Editing a minibinder against a Nitrosotalea Roadblock/LAMTOR2 protein

The target is a Roadblock/LAMTOR2 domain-containing protein from Nitrosotalea, possibly just one domain of it.

Target sequence: MQIGLKSLQNFESGSHSPEIFEPVCNMILNLDSNIRFVGVMNNKGKLLTASVKKGVRTFITPQDQEMLLMEIALGVRMRKEHDPQLGPVNFTISYGHKMVSMNFPLDDEILCVSAEKKIDLVAIPFLILQLLEAELHKKEVDDKKNLEQEHV

Starting design, a 68-residue minibinder: SDDADVDGMSRDELRALYPVLKAKLAKLQMQRAARAAQGDDDEAENQKIDNEIRSTIKILFAILDLLQ

This is the structural model for those sequences.
């Protein structure tokens, strides 16, 4: 997996999402006024953090949202079985009658975005992907510098 | 909680169970989608199907964890 946040994990069960994901969720939420929700969930569909547009109302019950996220997480994990042949998925888009969903698989997490239907689907998913790659690239560069500088 | 105990299964047993549970999940999801399309609002039956879906997904997650 090219994108990974596993080593940055600061897990707190039951009260607050890991601080590591909050900045990227906020950055993505602010990329476009049509973005309604940005969240990161683990590979079992449990939200770790979320940024929600002010005043936005959900379309489904919390129980239906839980099951939807579990279904998304399962689908992502099942698709990884084909990564040796097809490579990893960068993102998926579900264009719905009421809204658009975009899911960005990471190593052990999934970044989920929901948006109004008029969102620019030509530009926005790729801007999100670039932002995610930039954040993970900073991590990779910092790790390499530590190894090279500390011991020859 | 209602789950099969997959932790004691061999890898061959897990590999055999996995496609069976995927097929079960697909059938449950089709049943729920059909009920929604017909406007069937029997909440007790809808909840029963939804609980089976959740339980099946949780077992599939456990199998995937063990087969990694």
């Amino acid at each position: 997996m090219q994108i990974g946040l596993k080593s940055l994990q600061n897990f707190e069960s039951g009260s607050h999402s890991p601080e590591i994901f909050e900045p990227v969720c906020n950055m993505i939420l602010n990329l476009d006024s049509n973005i309604r929700f940005v969240g990161v969930m683990n590979n079992k569909g449990k939200l770790l953090t979320a940024s929600v547009k002010k005043g936005v109302r959900t379309f489904i019950t919390p129980q239906d949202q839980e099951m939807l996220l579990m279904e998304i997480a399962l689908g992502v994990r099942m698709r990884k079985e084909h990564d040796p042949q097809l490579g990893p998925v960068n993102f998926t888009i579900s264009y719905g009658h009421k809204m658009v969903s975009m899911n960005f698989p990471l190593d052990d997490e999934i970044l989920c975005v929901s948006a109004e239907k008029k969102i620019d689907l030509v530009a926005i998913p790729f801007l999100i992907l670039q932002l995610l790659e930039a954040e993970l690239h900073k991590k990779e560069v910092d790790d390499k510098k530590n190894l090279e500088q500390e011991h020859v | 909680s209602d789950d099969a105990d997959v932790d004691g299964m061999s890898r061959d047993e897990l590999r055999a169970l996995y496609p069976v549970l995927k097929a079960k999940l697909a059938k449950l999801q089709m049943q729920r989608a059909a009920r929604a399309a017909q406007g069937d609002d029997d909440e007790a039956e809808n909840q029963k199907i939804d609980n089976e879906i959740r339980s099946t997904i949780k077992i599939l997650f456990a199998i995937l964890d063990l087969l990694q």

The site is a helical stretch of the target from Q63 to E81, where nonpolar M67, M70, L74 and M78 lie among charged side chains, with loop residues K44 and K46 nearby. The starting binder lays helix 2 along it, from D50 to D65, while Y18 and K22 on helix 1 reach target E81 and M78.

All structures and effects on binding here are computed estimates, not measurements. Each round edits the template, meaning the best design so far, and is compared with it.

Round 1. For the D50F, R54Y and K58L variant, the prediction is that it binds the target better. All three edits are on helix 2. D50 puts a negative charge near target D64, whereas F50 removes that repulsion and packs against target Q63 as well as M67. R54 touches only target M67; Y54 also lies against M70 and E66 and hydrogen-bonds to the latter. L58 keeps the lysine's contact with target M70. On helix 1, Q29 gains a hydrogen bond and R32 a salt bridge, both to target E71. Covering methionines with uncharged side chains plausibly helps, though no edit can be credited alone. This variant becomes the template.

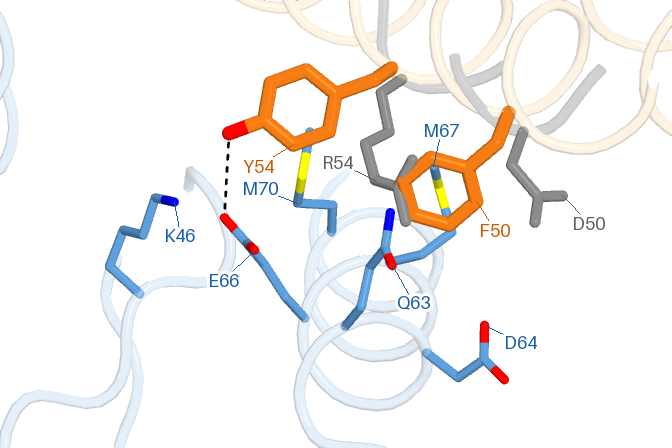
R54Y and D50F beside target Q63, D64, E66, M67 and M70, with old side chains gray, new ones orange and target residues blue. Dashes in these pictures mark polar contacts in a single prediction; some don't hold up in repeat predictions, and the text doesn't count them.

Round 2. R32N, F50L and L60F probably leave the binder holding the target less tightly, by prediction. The short, neutral N32 loses the salt bridge to target E71, and L50 only grazes target M67. F60 adds target M78 to its L74 contact, and R15 pairs with target E81, but Y18 leaves E81 and Q29 loses its hydrogen bond. The losses seem to outweigh the gains, and the template stays.

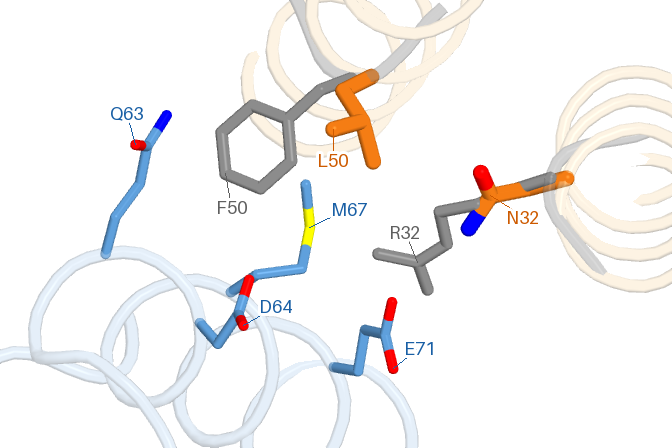
F50L and R32N with target Q63, D64, M67 and E71.

Round 3. Y54R, L58V and D65Y are predicted to be strongly unfavorable for binding. R54 forms a salt bridge with target E66 but no longer covers M67, and the smaller V58 hardly reaches target M70. Y65 gives up salt bridges to target K44 and R77 for packing on F11. Elsewhere, R32 switches from target E71 to D64, and Y18 loses target E81. The new ion pairs apparently cannot replace what is lost. None of these edits is kept.

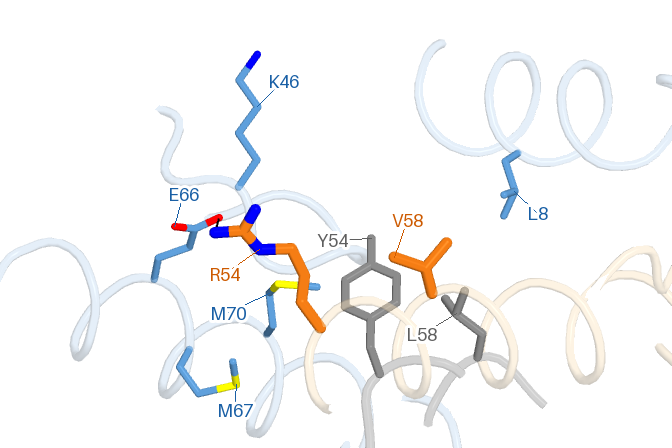
Y54R and L58V with target L8, E66, M67 and M70.

Round 4. With A23V, A33D and F61E, the binder is expected to bind better. Positions 23 and 33 on helix 1 make no steady target contact before or after. On helix 2, F61 packs against target K44, M70, A73, L74 and R77, while E61 touches only K44, and I57 picks up packing on target E71. A carboxylate may suit the positive surroundings of target K44 and R77, but it forms no salt bridge, and the contacts do not explain the gain. All three edits carry into the new template.

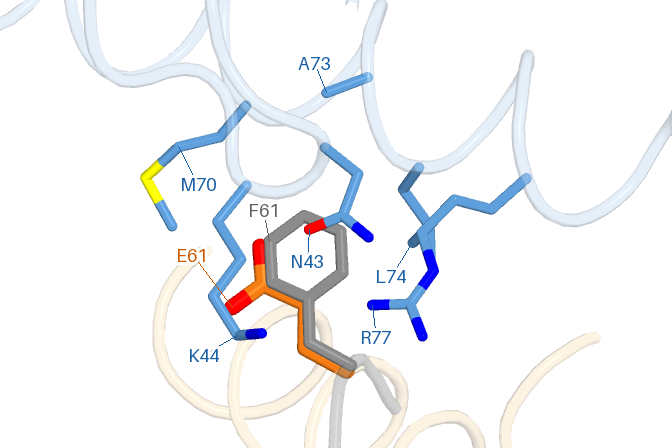
F61E with target K44, M70, A73, L74 and R77.

Round 5. D3E, E43K and E61F likely leave predicted binding about as tight as before. Neither position 3, in a loop, nor position 43, on helix 2, has a steady target contact with either residue. The restored F61 regains its broad packing, from target K44 to R77, without a net benefit. This suggests that position 61 is tolerant and cautions against crediting F61E for round 4. The template is unchanged.

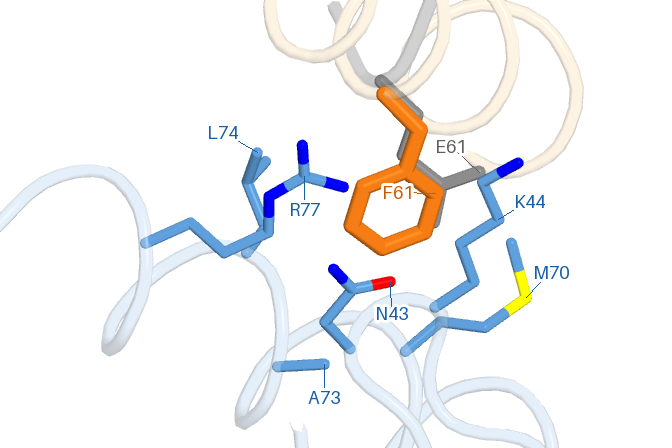
E61F with target K44, M70, A73, L74 and R77.

Round 6. L25Y, R32N and F50Y are unfavorable for modelled binding. On helix 1, Y25 packs on target L74, which the leucine only brushes. Y50 keeps the ring's contacts and adds a hydrogen bond to the backbone of target Q63. However, N32 again loses target E71, the pose shifts, and Y54 stops packing on target E66. The missing salt bridge is a suspect shared with round 2. The edits are dropped.

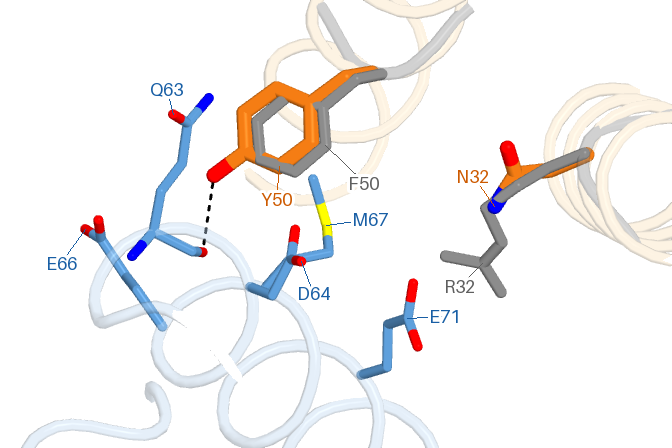
F50Y and R32N with target Q63, M67 and E71.

Round 7. The Q47I, Y54W and L64A variant is computed to bind far worse. The binder shifts, and its residue 47, previously just skimming target Q63, now meets target L47, T49 and A50. W54 keeps target M70 but trades E66 and M67 for a hydrogen bond to the K44 backbone. A64 no longer reaches target R77, and L58 loses target M70. A bulkier ring and a shortened side chain may together unseat helix 2. The template stands.

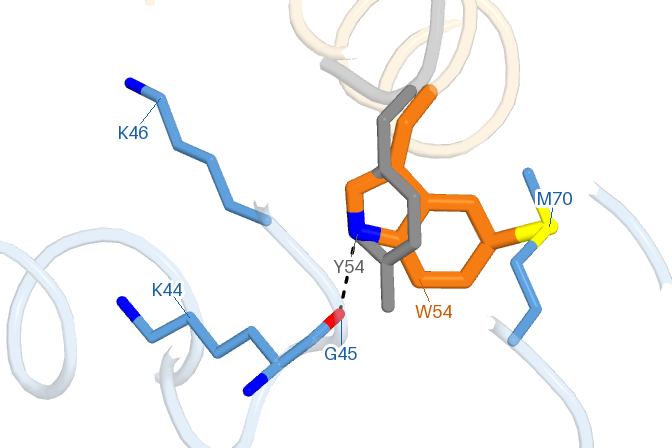
Y54W with target K44, G45, K46 and M70, the old binder laid onto the new pose.

Round 8. F50M, L58M and L64V probably leave the binder much less tightly bound in the model. M50 holds target M67 but loses Q63, while M58 and V64 keep their respective partners, target M70 and R77. Hydrogen bonds from Q29 to target E71 and from Y54 to target E66 disappear, as does Y18's packing on target E81. All three replacements are nonpolar, so shape seems to matter beyond hydrophobicity. They are not adopted.

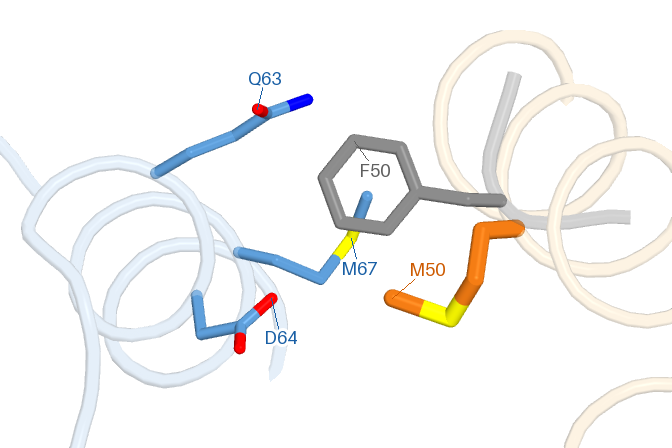
F50M with target Q63, D64 and M67.

Round 9. Y54F, L58K and E61H come out as unfavorable for predicted binding. F54 retains the tyrosine's packing but lacks the hydroxyl that bonds to target E66. K58 returns a charge to the contact with target M70. H61 adds packing on target A73 and L74 and hydrogen bonds to R77 and the M70 backbone, while K22 loses the template's salt bridge to target E81. The richer contacts at 61 evidently do not offset the other changes, and the template remains.

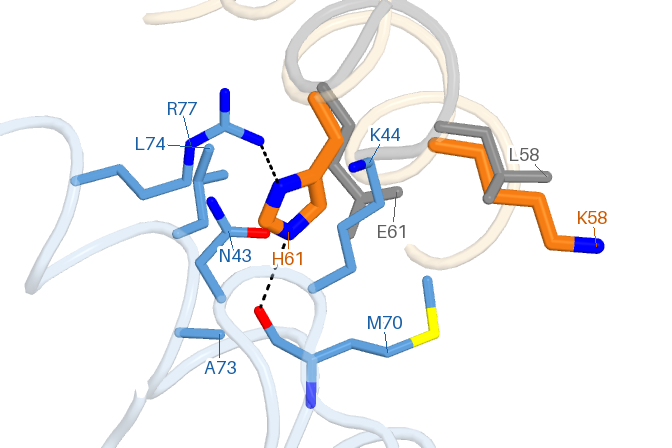
E61H and L58K with target K44, M70, A73, L74 and R77.

Round 10. As for L25M, Y54F and L60S, the variant is predicted to bind far worse. M25 moves from the edge of target L74 onto E71. F54 stays on target M67 and M70 but loses E66 altogether. S60 still touches target L74, though a small polar side chain offers it little cover. That may compound the loss of the tyrosine hydroxyl. Nothing carries forward.

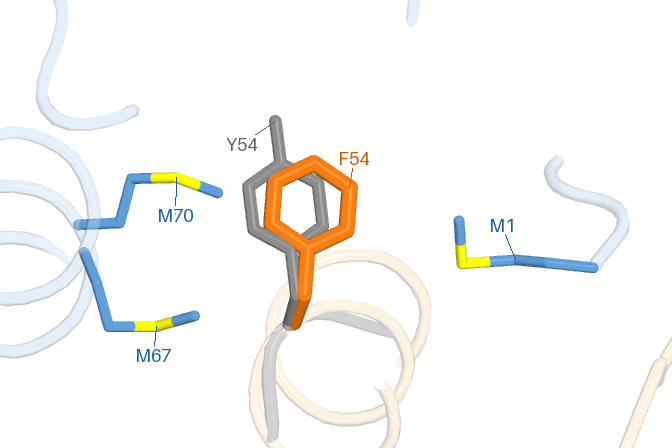
Y54F with target M1, M67 and M70, the old binder laid onto the new pose.

Round 11. F50L, L58M and L64V are expected to leave the binder attached much less tightly. L50 keeps target M67 without Q63, M58 scarcely meets target M70, and V64 remains on target R77. Y18 gains target M78, but Q29 loses its bond to target E71 and Y54 loses target E66. This differs from round 8 only at position 50, so leucine there rescues the other two edits no better than methionine. The template holds.

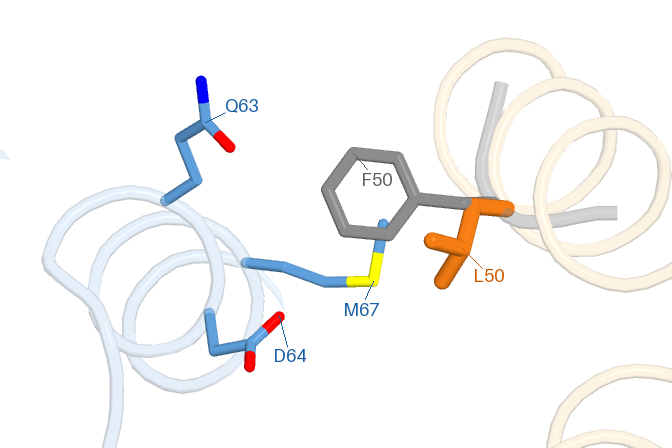
F50L with target Q63, D64 and M67.

Round 12. Q47T, F50K and L60F are computed to be unfavorable for binding. T47 loses the faint contact with target Q63. K50 forms a salt bridge with target D64 and keeps M67, and F60 again spans target L74 and M78. Meanwhile Y18 and K22 lose their polar bonds to target E81, and Y54 its bond to target E66. Both L60F variants disturb Y18, so the larger ring may crowd that end of the interface. The variant is set aside.

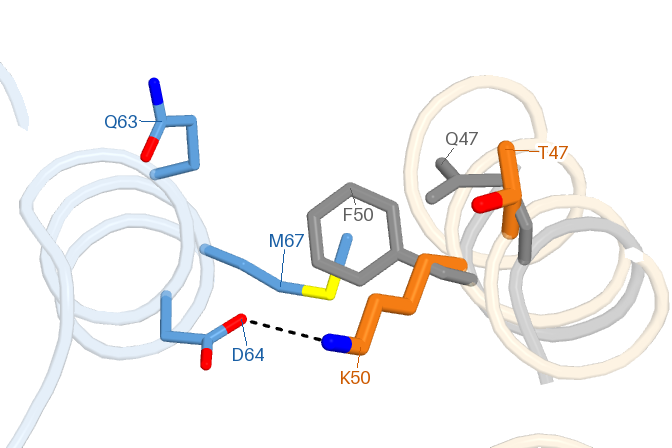
F50K and Q47T with target Q63, D64 and M67.

Round 13. For Y18K, E61D and L64Y, the prediction is about the same binding. K18 replaces the tyrosine's hydrogen bond and packing on target E81 with a salt bridge. D61 touches target K44 just as the glutamate does. Y64 extends beyond target R77 to L74, M78 and E81, hydrogen-bonding to the last. This end of the site seems to accept another way of engaging E81, but without an advantage the template stays.

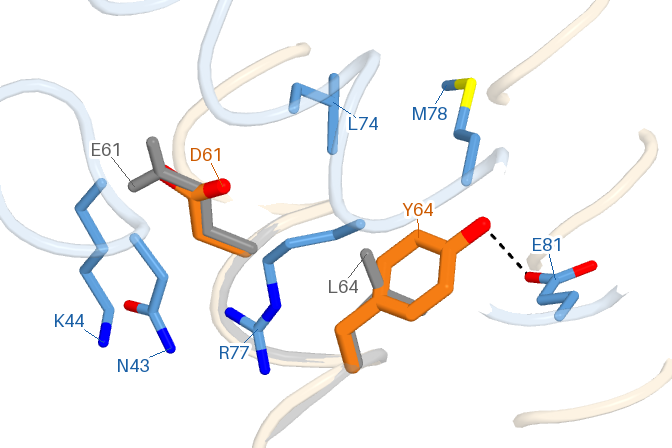
L64Y and E61D with target K44, L74, R77, M78 and E81, the old binder laid onto the new pose.

Round 14. Y18N, K22M and Q47D probably loosen binding, according to the prediction. N18 leaves target E81 and only grazes M78. M22 keeps target M78 but cannot form the lysine's salt bridge to E81, and D47 has no steady contact. L64 gains target M78, while Y54 loses packing on target E66. Unlike round 13, helix 1 now offers E81 no partner, a plausible cause. These edits are discarded.

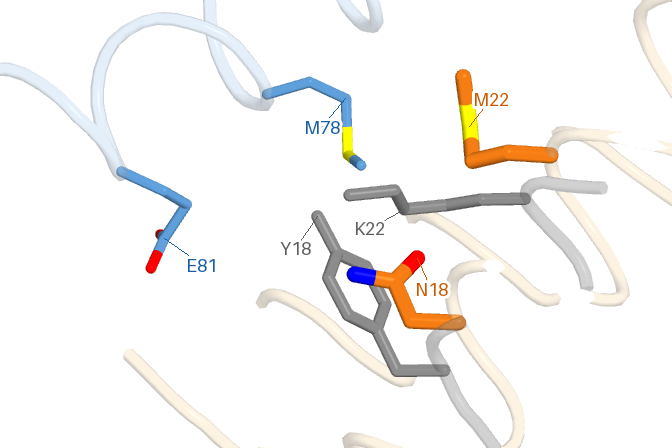
K22M and Y18N with target M78 and E81.

Round 15. L58V, L60K and L64T are highly unfavorable for predicted binding. No reliable pose emerges, so new contacts cannot be assigned. In the template, these helix 2 leucines rest on target M70, L74 and R77, respectively. Shortening two and putting a charge at the third presumably removes too much nonpolar surface. The template is retained.

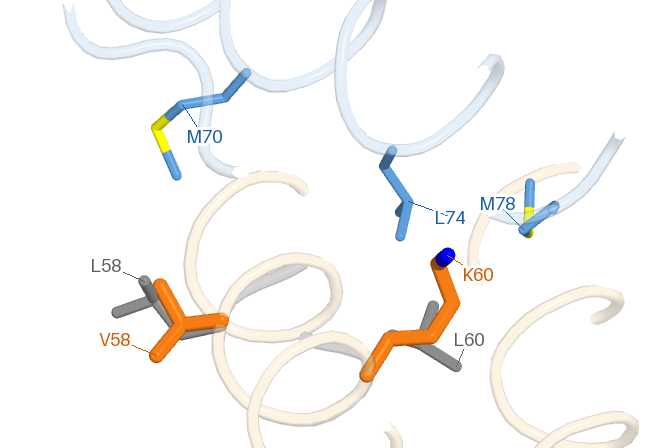
L58V and L60K with target M70, L74 and M78, the variant laid onto the earlier design's pose.

Round 16. The R32N, Q47S and I57F variant is modelled as binding far worse. N32 once more loses target E71, and S47 has no steady contact. F57 keeps the isoleucine's partners, target M70, E71 and L74, and adds M67, while Y54 stops packing on target E66. Since the drop exceeds those of the earlier R32N variants, the ring may be too bulky for this central position, though it is not tested alone. The template does not change.

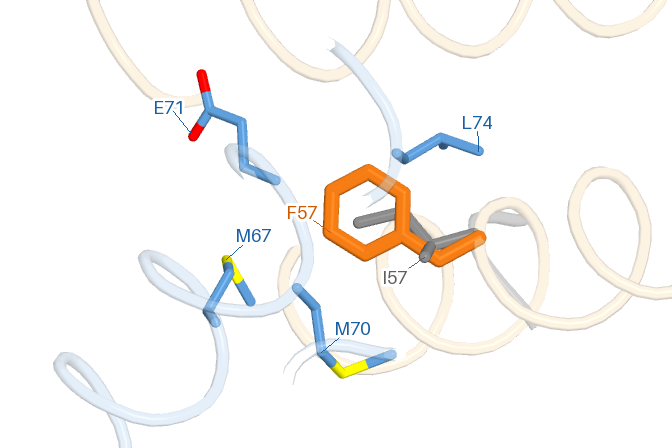
I57F with target M67, M70, E71 and L74.

Round 17. K22L, L25I and Y54H likely leave the binder with a much weaker predicted hold. L22 keeps target M78 but loses the salt bridge to E81, and Y18 lets go of E81 too. I25, like the leucine, makes only glancing contact with target L74. The smaller H54 retains target M70 but neither E66 nor M67. Losses in two separate parts of the site probably add up, and the edits are not kept.

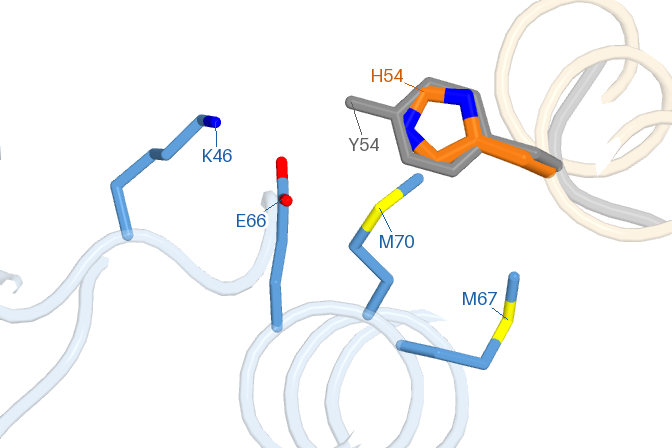
Y54H with target K46, E66, M67 and M70.

Round 18. Q29Y, Y54V and L64W are expected to be very unfavorable for binding. The variant has no trustworthy pose from which to read contacts. The edits replace the glutamine that bonds to target E71, remove the ring spanning target E66, M67 and M70, and add bulk beside target R77. Tyrosine is tolerated at 64 in round 13, so size alone there is an uncertain explanation. The template stays.

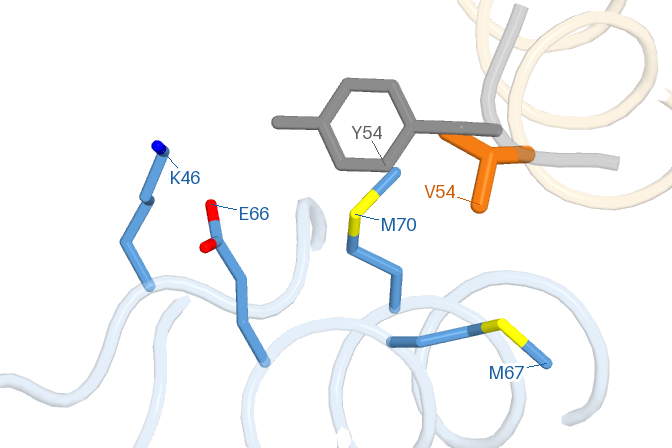
Y54V with target K46, E66, M67 and M70.

The best design overall is the round 4 template, which carries A23V, A33D, D50F, R54Y, K58L and F61E. It is predicted to bind better than the start, with a confidently modelled interface.

Final sequence: SDDADVDGMSRDELRALYPVLKVKLAKLQMQRDARAAQGDDDEAENQKIFNEIYSTILILEAILDLLQ

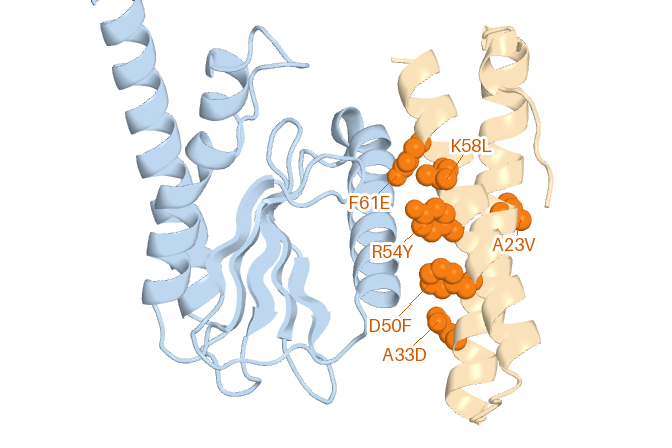
The whole final complex, target pale blue and binder pale orange, with side chains that differ from the start as orange spheres.

For this target, the predictions favor a helix that covers the nonpolar strip of M67, M70 and L74, with polar partners around it. Because edits come in groups, each preference is an inference. On binder helix 2, the favored set is phenylalanine at 50, isoleucines at 53 and 57, tyrosine at 54, and leucines at 58 and 60. Y54 has the most consistent support: it covers two target methionines while bonding to E66, and every variant that replaces it is predicted to bind worse. Position 61 is tolerant, and 64 accepts leucine or, alongside Y18K and E61D, tyrosine. Binder D65 supplies an acid for target K44 and R77.

On helix 1, the predictions favor Q29 and R32 facing target E71, and long hydrogen-bond donors or positive side chains at 18 and 22 facing target E81. They argue against an acid near target D64, smaller side chains at 58, 60 and 64, and larger rings at 57 or 60. They also disfavor gaining one new contact at the expense of the bonds to target E66, E71 and E81.